Mutating a nanobody against holo-[acyl-carrier-protein] synthase

The surface this nanobody covers is a patchwork of helices, a short stretch of strand and loops, with both nonpolar and charged side chains. It belongs to holo-[acyl-carrier-protein] synthase from Streptomycetaceae. Every structure and binding verdict here comes from a computed prediction, not a measurement.

Target sequence: MNQPLIGVDLVPLSRVDELLDPGIGPLLRKYLSPEELTVSRTPDGAPDQSRIAGRLAAKEAVFKLLGAVGRPVPWQGIEVLRGPGGRPGIRLSGRAAELARAAGLGPIDVSISHDAGFAIAVATSSSARSAPSLPAPSHPATSPDHSTSQQSATPKGMP

Starting nanobody: QVQLQESGGGLVQPGGSLRLSCAASGLSIEFNYMSWYRQAPGKERELVATTAVFSDSPQYADSVKGRFTISRDNAKNTVSLQMNSLKPEDTAVYYCNLVSVPSEDGRQYWGQGTQVTVSS

This is the structural model for those sequences.
Amino acid sequence: MNQPLIGVDLVPLSRVDELLDPGIGPLLRKYLSPEELTVSRTPDGAPDQSRIAGRLAAKEAVFKLLGAVGRPVPWQGIEVLRGPGGRPGIRLSGRAAELARAAGLGPIDVSISHDAGFAIAVATSSSARSAPSLPAPSHPATSPDHSTSQQSATPKGMP
Amino acid sequence: QVQLQESGGGLVQPGGSLRLSCAASGLSIEFNYMSWYRQAPGKERELVATTAVFSDSPQYADSVKGRFTISRDNAKNTVSLQMNSLKPEDTAVYYCNLVSVPSEDGRQYWGQGTQVTVSS
């Protein structure tokens, strides 16, 4: 139940060239969501090798954090987007989100740097200890059904 | 039709070395996860080593770190496991695994396995 709190990965920029070489665009769409592709362009609209490598490194770092390296989890379900101040942020969906919840992970932070022909990404999270504190529930869940509890606030999403 | 074929298993004395090979056909290993798993009698199958998809930073089980090295040869469509300093507890059937990352969500493929026996 303990999950690693840190994942790290390193992607050579030249690896992105190999990914783009034949079939530019269609192949990249299998790894990056449309929103990620939008934020991975140079000012002239071409694919930005450095930003792409950073995102691929970040996704692998998150797989390591989830304990999911080598498992069949779609890569588009781990999105690396622009957050406040231009910092990268992680959005999980689908199977990746399910794994994070099962592991009791809090929000995932990521940092990306580039140097010497590489992108490096570090992903971190705080683990709730989480295996749910309910494993021996002596509290029956027999409360009466409340079909009138429909007050919904409009929650403002936290990052 | 995707097929994985392992080879290189056998009988070896403790401290010896073996190199396993896995040839894939029907699908490129490039840009996919390639892994080795092993299963000893009476035990669950466990991950031994896995490649990364885009980096050269493979992952290893703690029990094999420093002794085993996974590598891939994209031109030959082959992944290998170099196993050094073998111990009796490394005795198992070793399986090659491919997880197709970009085109076939959740698909994975297994070889038939190759036996490694470490015994004096």
């Amino acid at each position: 139940m303990n999950q690693p709190l840190i994942g790290v990965d390193l992607v050579p920029l030249s690896r992105v060239d190999e990914l783009l070489d034949p079939g530019i665009g269609p192949l990249l769409r299998k790894y990056l969501s449309p929103e990620e592709l939008t934020v991975s362009r140079t000012p002239d609209g071409a694919p930005d090798q450095s930003r792409i490598a950073g995102r691929l490194a970040a996704k692998e770092a998150v797989f390591k954090l989830l304990g999911a390296v080598g498992r069949p989890v779609p890569w588009q379900g781990i999105e690396v987007l622009r957050g406040p101040g231009g910092r990268p942020g992680i959005r999980l969906s689908g199977r990746a989100a399910e794994l994070a919840r099962a592991a009791g992970l809090g929000p995932i932070d990521v940092s990306i740097s580039h140097d010497a022909g590489f992108a490096i990404a570090v992903a971190t999270s705080s683990s709730a200890r989480s295996a749910p504190s309910l494993p021996a529930p002596s509290h029956p869940a027999t409360s009466p059904d409340h079909s009138t509890s429909q007050q919904s606030a409009t929650p403002k999403g936290m990052p | 039709q995707v097929q994985l074929q392992e080879s290189g298993g056998g009988l070896v004395q403790p401290g010896g070395s073996l190199r396993l090979s896995c040839a894939a056909s029907g699908l490129s290993i490039e840009f996919n996860y390639m892994s080795w798993y092993r299963q000893a009698p009476g035990k669950e199958r466990e991950l031994v080593a896995t490649t990364a998809v885009f980096s050269d930073s493979p992952q290893y089980a703690d029990s094999v770190k420093g002794r085993f090295t996974i590598s891939r040869d994209n031109a030959k469509n082959t992944v290998s496991l170099q196993m050094n300093s073998l111990k009796p507890e490394d005795t198992a059937v070793y399986y090659c695994n491919l997880v197709s990352v970009p085109s076939e969500d959740g698909r994975q493929y297994w070889g038939q396995g190759t036996q490694v026996t470490v015994s004096s």

Numbering runs sequentially along each chain, with no antibody scheme. Mutations are always in the binder, and each mutant is compared with the reference, the best design so far.

1. Binder S55 in CDR2 hydrogen-bonds to target D9, and G106 in CDR3 grazes target P72. What do S55->G and G106->E together do to the strength of the complex? They are predicted to weaken it, so the starting design remains the reference. E106 rests against target P72 and P74, but G55 lacks the hydroxyl that bonds to D9, and binder Y33 stops packing against target E60. The missing bond may be the cost, though neither mutation is tested alone.

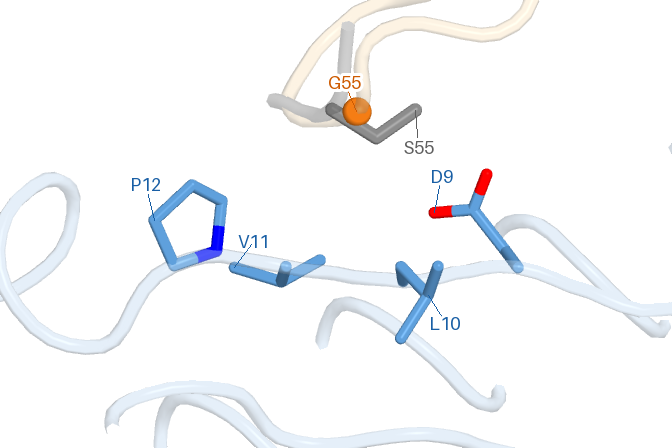
S55->G beside target D9, L10, V11 and P12, with the old side chain gray, the new one orange and target residues blue. These views use one predicted model apiece and draw its polar contacts as dashes; the discussion ignores those that don't recur across predictions.

2. Binder F54 in CDR2 nestles among target V11, R15, L19, Y31, L56 and W75. Is the F54->G mutant worth synthesizing for tighter binding? No, it is predicted to bind far worse. It has no reliable modelled placement, so its contacts are unknown. Removing the ring presumably leaves a largely hydrophobic pocket empty.

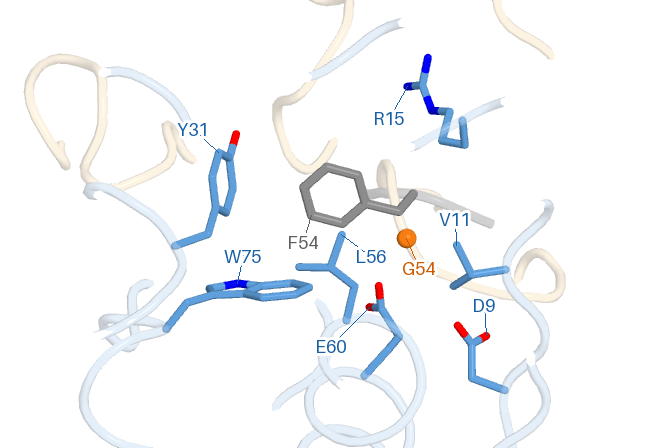
F54->G, laid onto the earlier design's pose, with target V11, R15, Y31, L56 and W75.

3. Binder Y33 in CDR1 hydrogen-bonds to target E60 and lies against E60, V69 and G70. Is Y33->K positive, negative or null for affinity? Negative, by prediction. K33 only brushes target F63 and G70, forming no salt bridge with E60. New hydrogen bonds elsewhere, including binder S57 to target K64, apparently cannot replace the tyrosine's ring and hydroxyl.

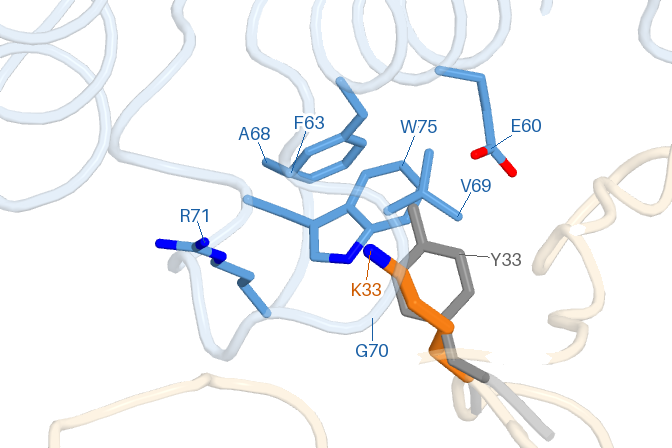
Y33->K with target E60, F63, V69, G70 and W75.

4. Binder S103 in CDR3 has no lasting contact with the target. Is binding tighter or looser after S103->R? Neither, really: predicted binding is about the same, and the reference stands. The arginine just reaches target P74, probably too lightly to matter.

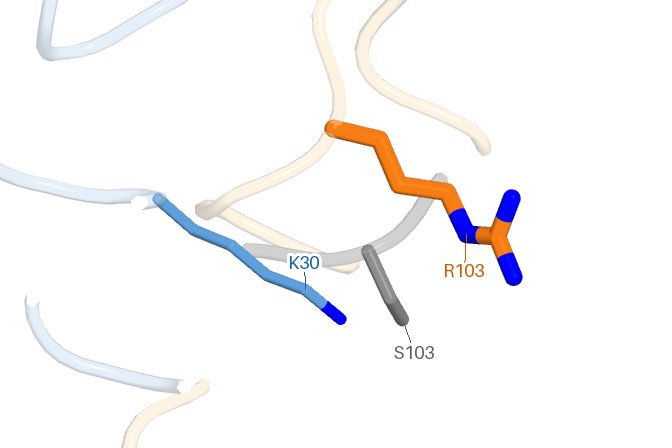
S103->R with target K30.

5. Binder G106 in CDR3 only skims target P72. Does G106->A make the nanobody a weaker binder? No, it is predicted to be a stronger one, and this mutant becomes the reference. A106 sits against target P72 and P74, and its backbone hydrogen-bonds to target R95. A methyl group plausibly suits the nonpolar proline rings while steadying the loop. Packing also changes elsewhere: binder Y33 trades target V69 and G70 for F63, and binder L47 picks up target V69.

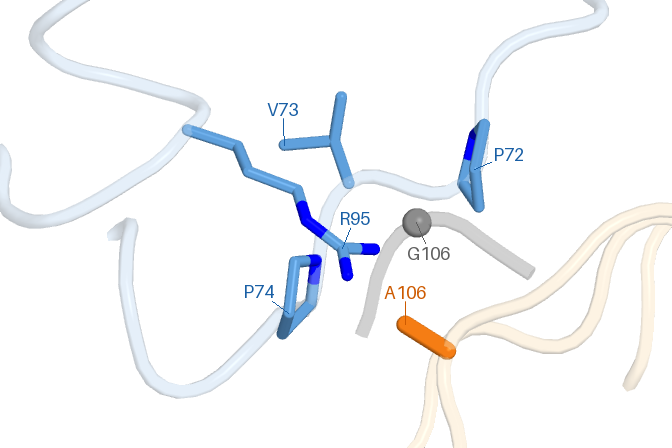
G106->A, with the old binder laid onto the new pose, beside target P72, V73, P74 and R95.

6. Binder V53 in CDR2 leans on target W75 and hydrogen-bonds through its backbone to target E60. Can the V53->A mutant out-bind the reference? No, it falls short in the prediction. A53 keeps both contacts, but the nanobody shifts, bringing target R15 into a salt bridge with binder E30 and close to the like-charged binder R72. These mixed changes do not clearly explain the loss.

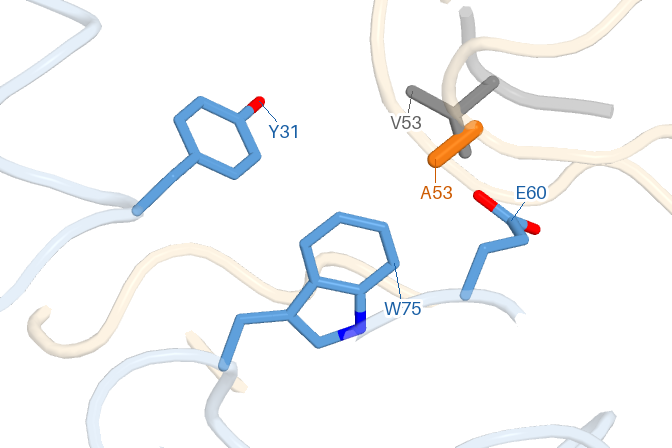
V53->A with target Y31, E60 and W75.

7. Binder F54 occupies its pocket, touching target L19 and Y31 among others, and its backbone now bonds to target R15. What does F54->I do to the strength of the complex? It weakens the modelled complex. Isoleucine keeps the backbone bond and still meets target V11, R15, L56 and W75, but misses L19 and Y31. A smaller, branched hydrophobe seems unable to span the pocket as the ring does.

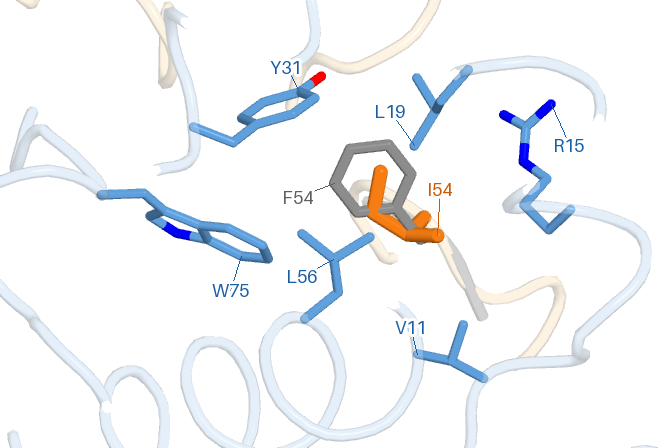
F54->I among target V11, R15, L19, Y31, L56 and W75.

8. Binder R107 in CDR3 makes glancing contact with target P72. Is R107->K worth making if the goal is tighter binding? Probably not; computed binding looks unchanged, and arginine stays. Lysine keeps the positive charge and the same faint contact, which may be why little changes. Binder F31 gains packing against target R15 without evident benefit.

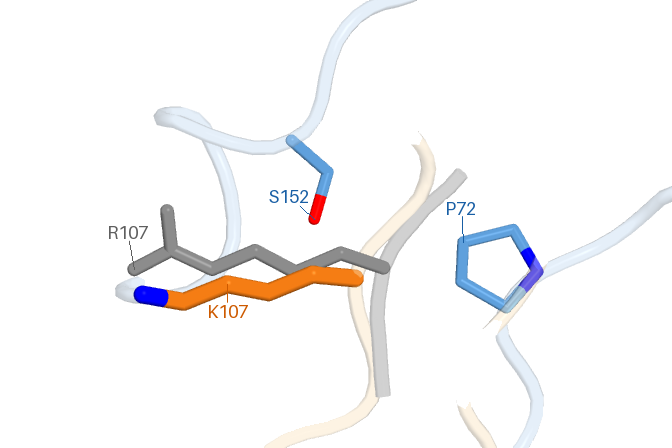
R107->K with target P72 and S152.

9. Binder F31 in CDR1 lies against target L19 and L27, with a backbone hydrogen bond to target Y31. How does F31->P rate for affinity: positive, negative or null? Strongly negative, the prediction says. P31 touches target L27, K30 and Y31, and its backbone bonds to W75 instead. Binder F54 loses its contact with target V11 and its bond to R15. Proline, with its constrained backbone and missing amide hydrogen, probably disturbs both CDR1 and the neighbouring pocket contacts.

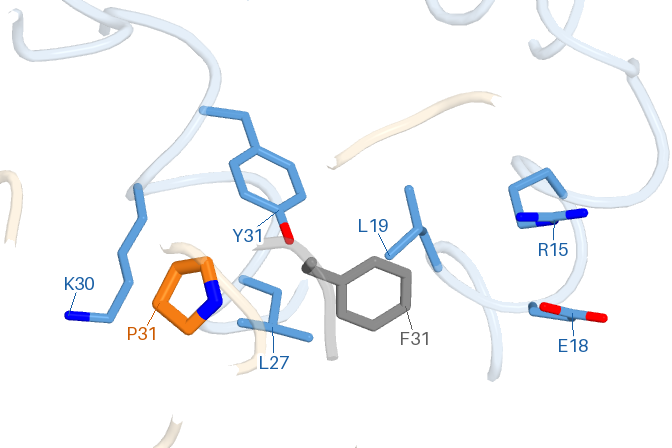
F31->P with target R15, E18, L19, L27, K30 and Y31.

10. Binder P102 in CDR3 rests on target K30 and Y31. Tighter or looser binding after P102->D? Tighter, as computed, and the new reference carries both A106 and D102. The aspartate gives up Y31 but stays against K30 and forms a salt bridge with it, while binder V101 gains target V73. Pairing the lysine with an opposite charge is the likely benefit.

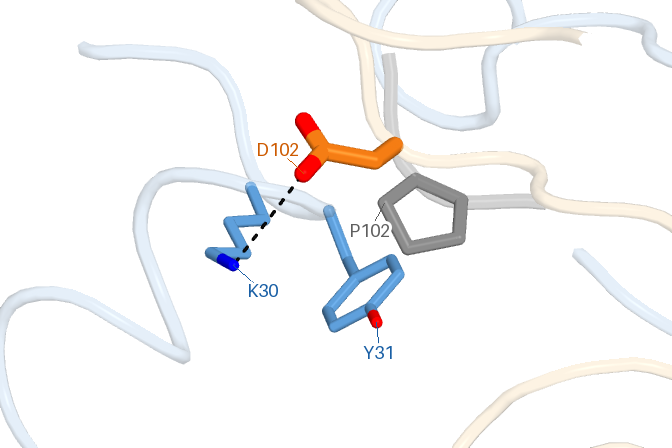
P102->D with target K30 and Y31.

11. Binder R107 still only grazes target P72. Does R107->A make this a weaker binder? No, predicted binding is essentially unchanged, and the reference is kept. Alanine makes the same light contact, although binder A106 loses its backbone bond to target R95. Taken with the lysine result, this suggests that the side chain at 107 contributes little.

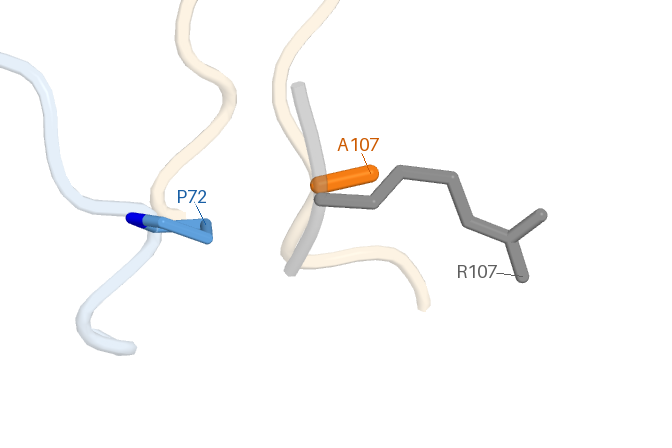
R107->A with target P72.

12. Binder F54 contacts target V11, R15, L19, Y31, L56 and W75. Can the F54->W mutant bind more tightly than the reference? No, it is expected to bind less well. Tryptophan loses the packing against R15 and Y31, the nanobody moves, and the backbone bond to target R15 passes to binder V53. The double ring is probably too bulky to sit as phenylalanine does.

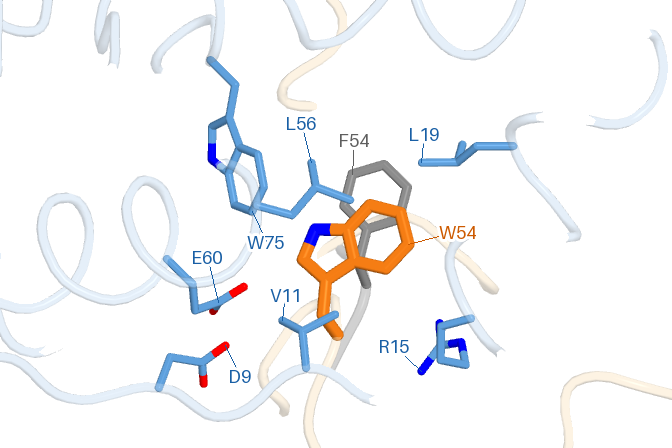
F54->W among target V11, R15, L19, L56, E60 and W75.

13. With binder F54 spanning that same pocket and bonding to target R15, what does F54->S do to the complex? It lowers its predicted strength. Serine packs only against target L56, and its backbone bonds to target E60, while binder F31 gains target R15. A small polar group likely leaves most of the nonpolar pocket unfilled.

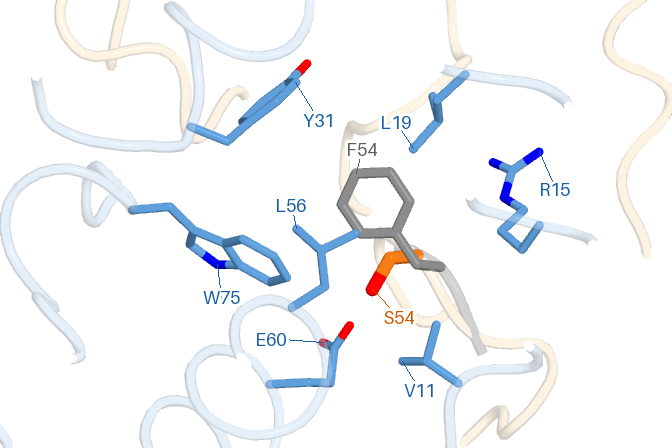
F54->S among target V11, R15, L19, Y31, L56, E60 and W75.

14. Binder V53 touches target W75 and bonds to E60, while binder V99 in CDR3 lies on target G70 and P72. Is a mutant with V53->A and V99->T worth synthesizing? Yes, likely so: it is predicted to bind better and becomes the reference. T99 adds contact with target R71, and A53 leaves W75 but keeps its bond. The nanobody resettles, with the backbones of binder F54 and S55 also bonding to target E60, though binder F31 loses its bond to target Y31. The new seating may explain the gain. V53->A alone is unfavorable in an earlier reference and V99->T is never tested alone, so the credit goes to the pair.

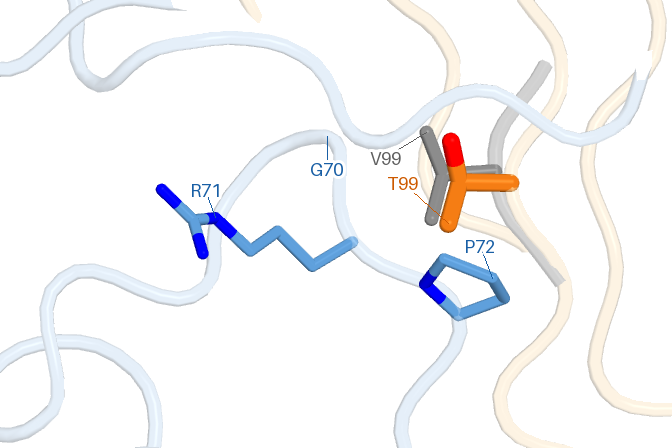
V99->T with target G70, R71 and P72.

15. Binder S55 hydrogen-bonds to target D9, to the backbone of target L10 and, through its own backbone, to target E60. Is S55->R positive, negative or null for affinity? Negative, by a large predicted margin. R55 forms a salt bridge with D9, keeps the L10 bond and presses against target L10 and P12. But it lies near the positive target K64, and the backbone bonds from binder positions 53 to 55 to E60 disappear. Bulk and repulsion probably outweigh the new charge pair.

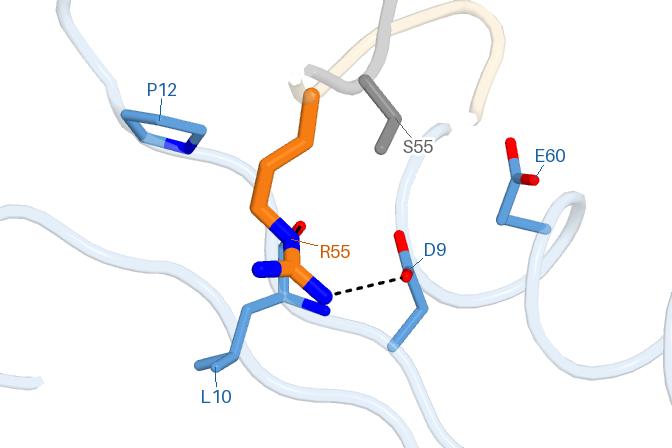
S55->R with target D9, L10, P12 and E60.

16. Binder T99 fits against the target loop at G70, R71 and P72. Does T99->Y tighten or loosen binding? It loosens predicted binding greatly. Tyrosine keeps P72 and reaches target F63, but leaves G70 and R71. The nanobody is displaced: binder S55 loses its bond to target L10, and binder Q59 and V101 come off target K64 and F63, respectively. The ring appears too large for a site that accepts valine or threonine.

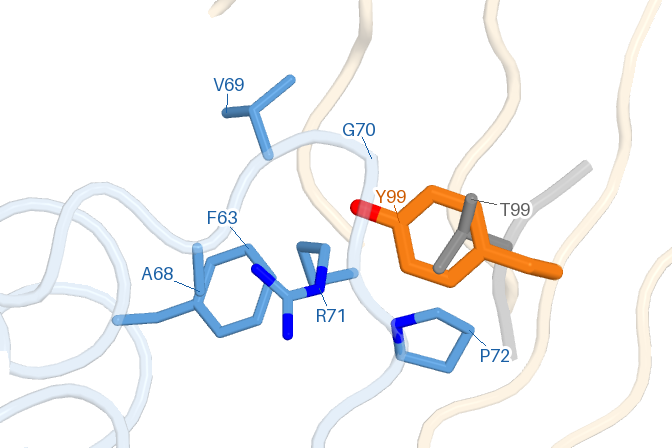
T99->Y with target F63, V69, G70, R71 and P72.

17. Binder F54 fills its pocket and makes backbone bonds to target R15 and E60, while its CDR2 neighbour D56 forms a salt bridge with R15. Do F54->D and D56->N make a weaker binder? Yes, a far weaker one by prediction. No trustworthy bound arrangement emerges. Putting a charge in a hydrophobic pocket and neutralizing the partner of R15 could both hurt, but their shares cannot be separated.

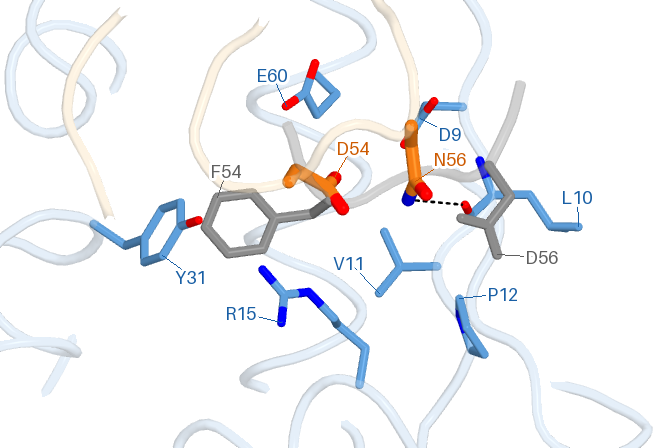
F54->D and D56->N with target D9, V11, R15, Y31 and E60.

The best design overall is mutant 14, which carries V53->A, V99->T, P102->D and G106->A. It is predicted to bind far better than the starting nanobody, and its interface is modelled with confidence.

Final nanobody: QVQLQESGGGLVQPGGSLRLSCAASGLSIEFNYMSWYRQAPGKERELVATTAAFSDSPQYADSVKGRFTISRDNAKNTVSLQMNSLKPEDTAVYYCNLTSVDSEDARQYWGQGTQVTVSS

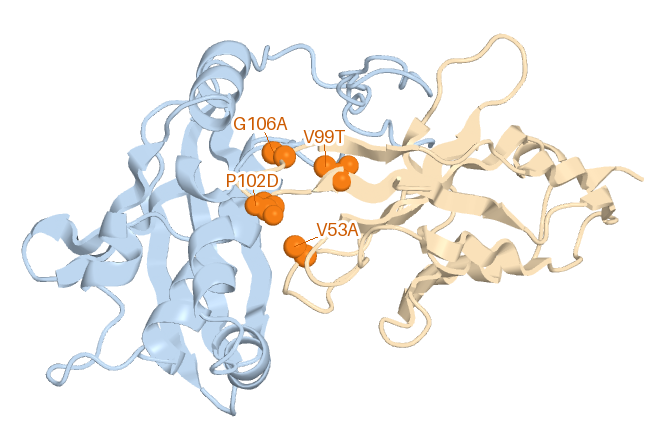
The whole final complex, with the target pale blue, the binder pale orange and side chains that differ from the start as orange spheres.

What, then, does this target want from a binder? The predictions favor phenylalanine at binder position 54, in the pocket lined by target V11, R15, L19, Y31, L56 and W75. Beside it they favor a small hydrogen-bonding S55 facing target D9 and L10, with the CDR2 backbone free to bond to target E60. Binder D56 pairs with target R15, though its value is not isolated. In CDR1, aromatic F31 and Y33 fare better than the replacements tried.

In CDR3, the predictions favor an acid at 102 opposite target K30, alanine at 106 against target P72 and P74, and a compact threonine at 99 together with alanine at 53 in CDR2. The mutations tried at 103 and 107 make little difference. The changes to avoid, as modelled, are shrinking or enlarging F54 or making it polar, proline at 31, lysine at 33, and bulky side chains at 55 or 99.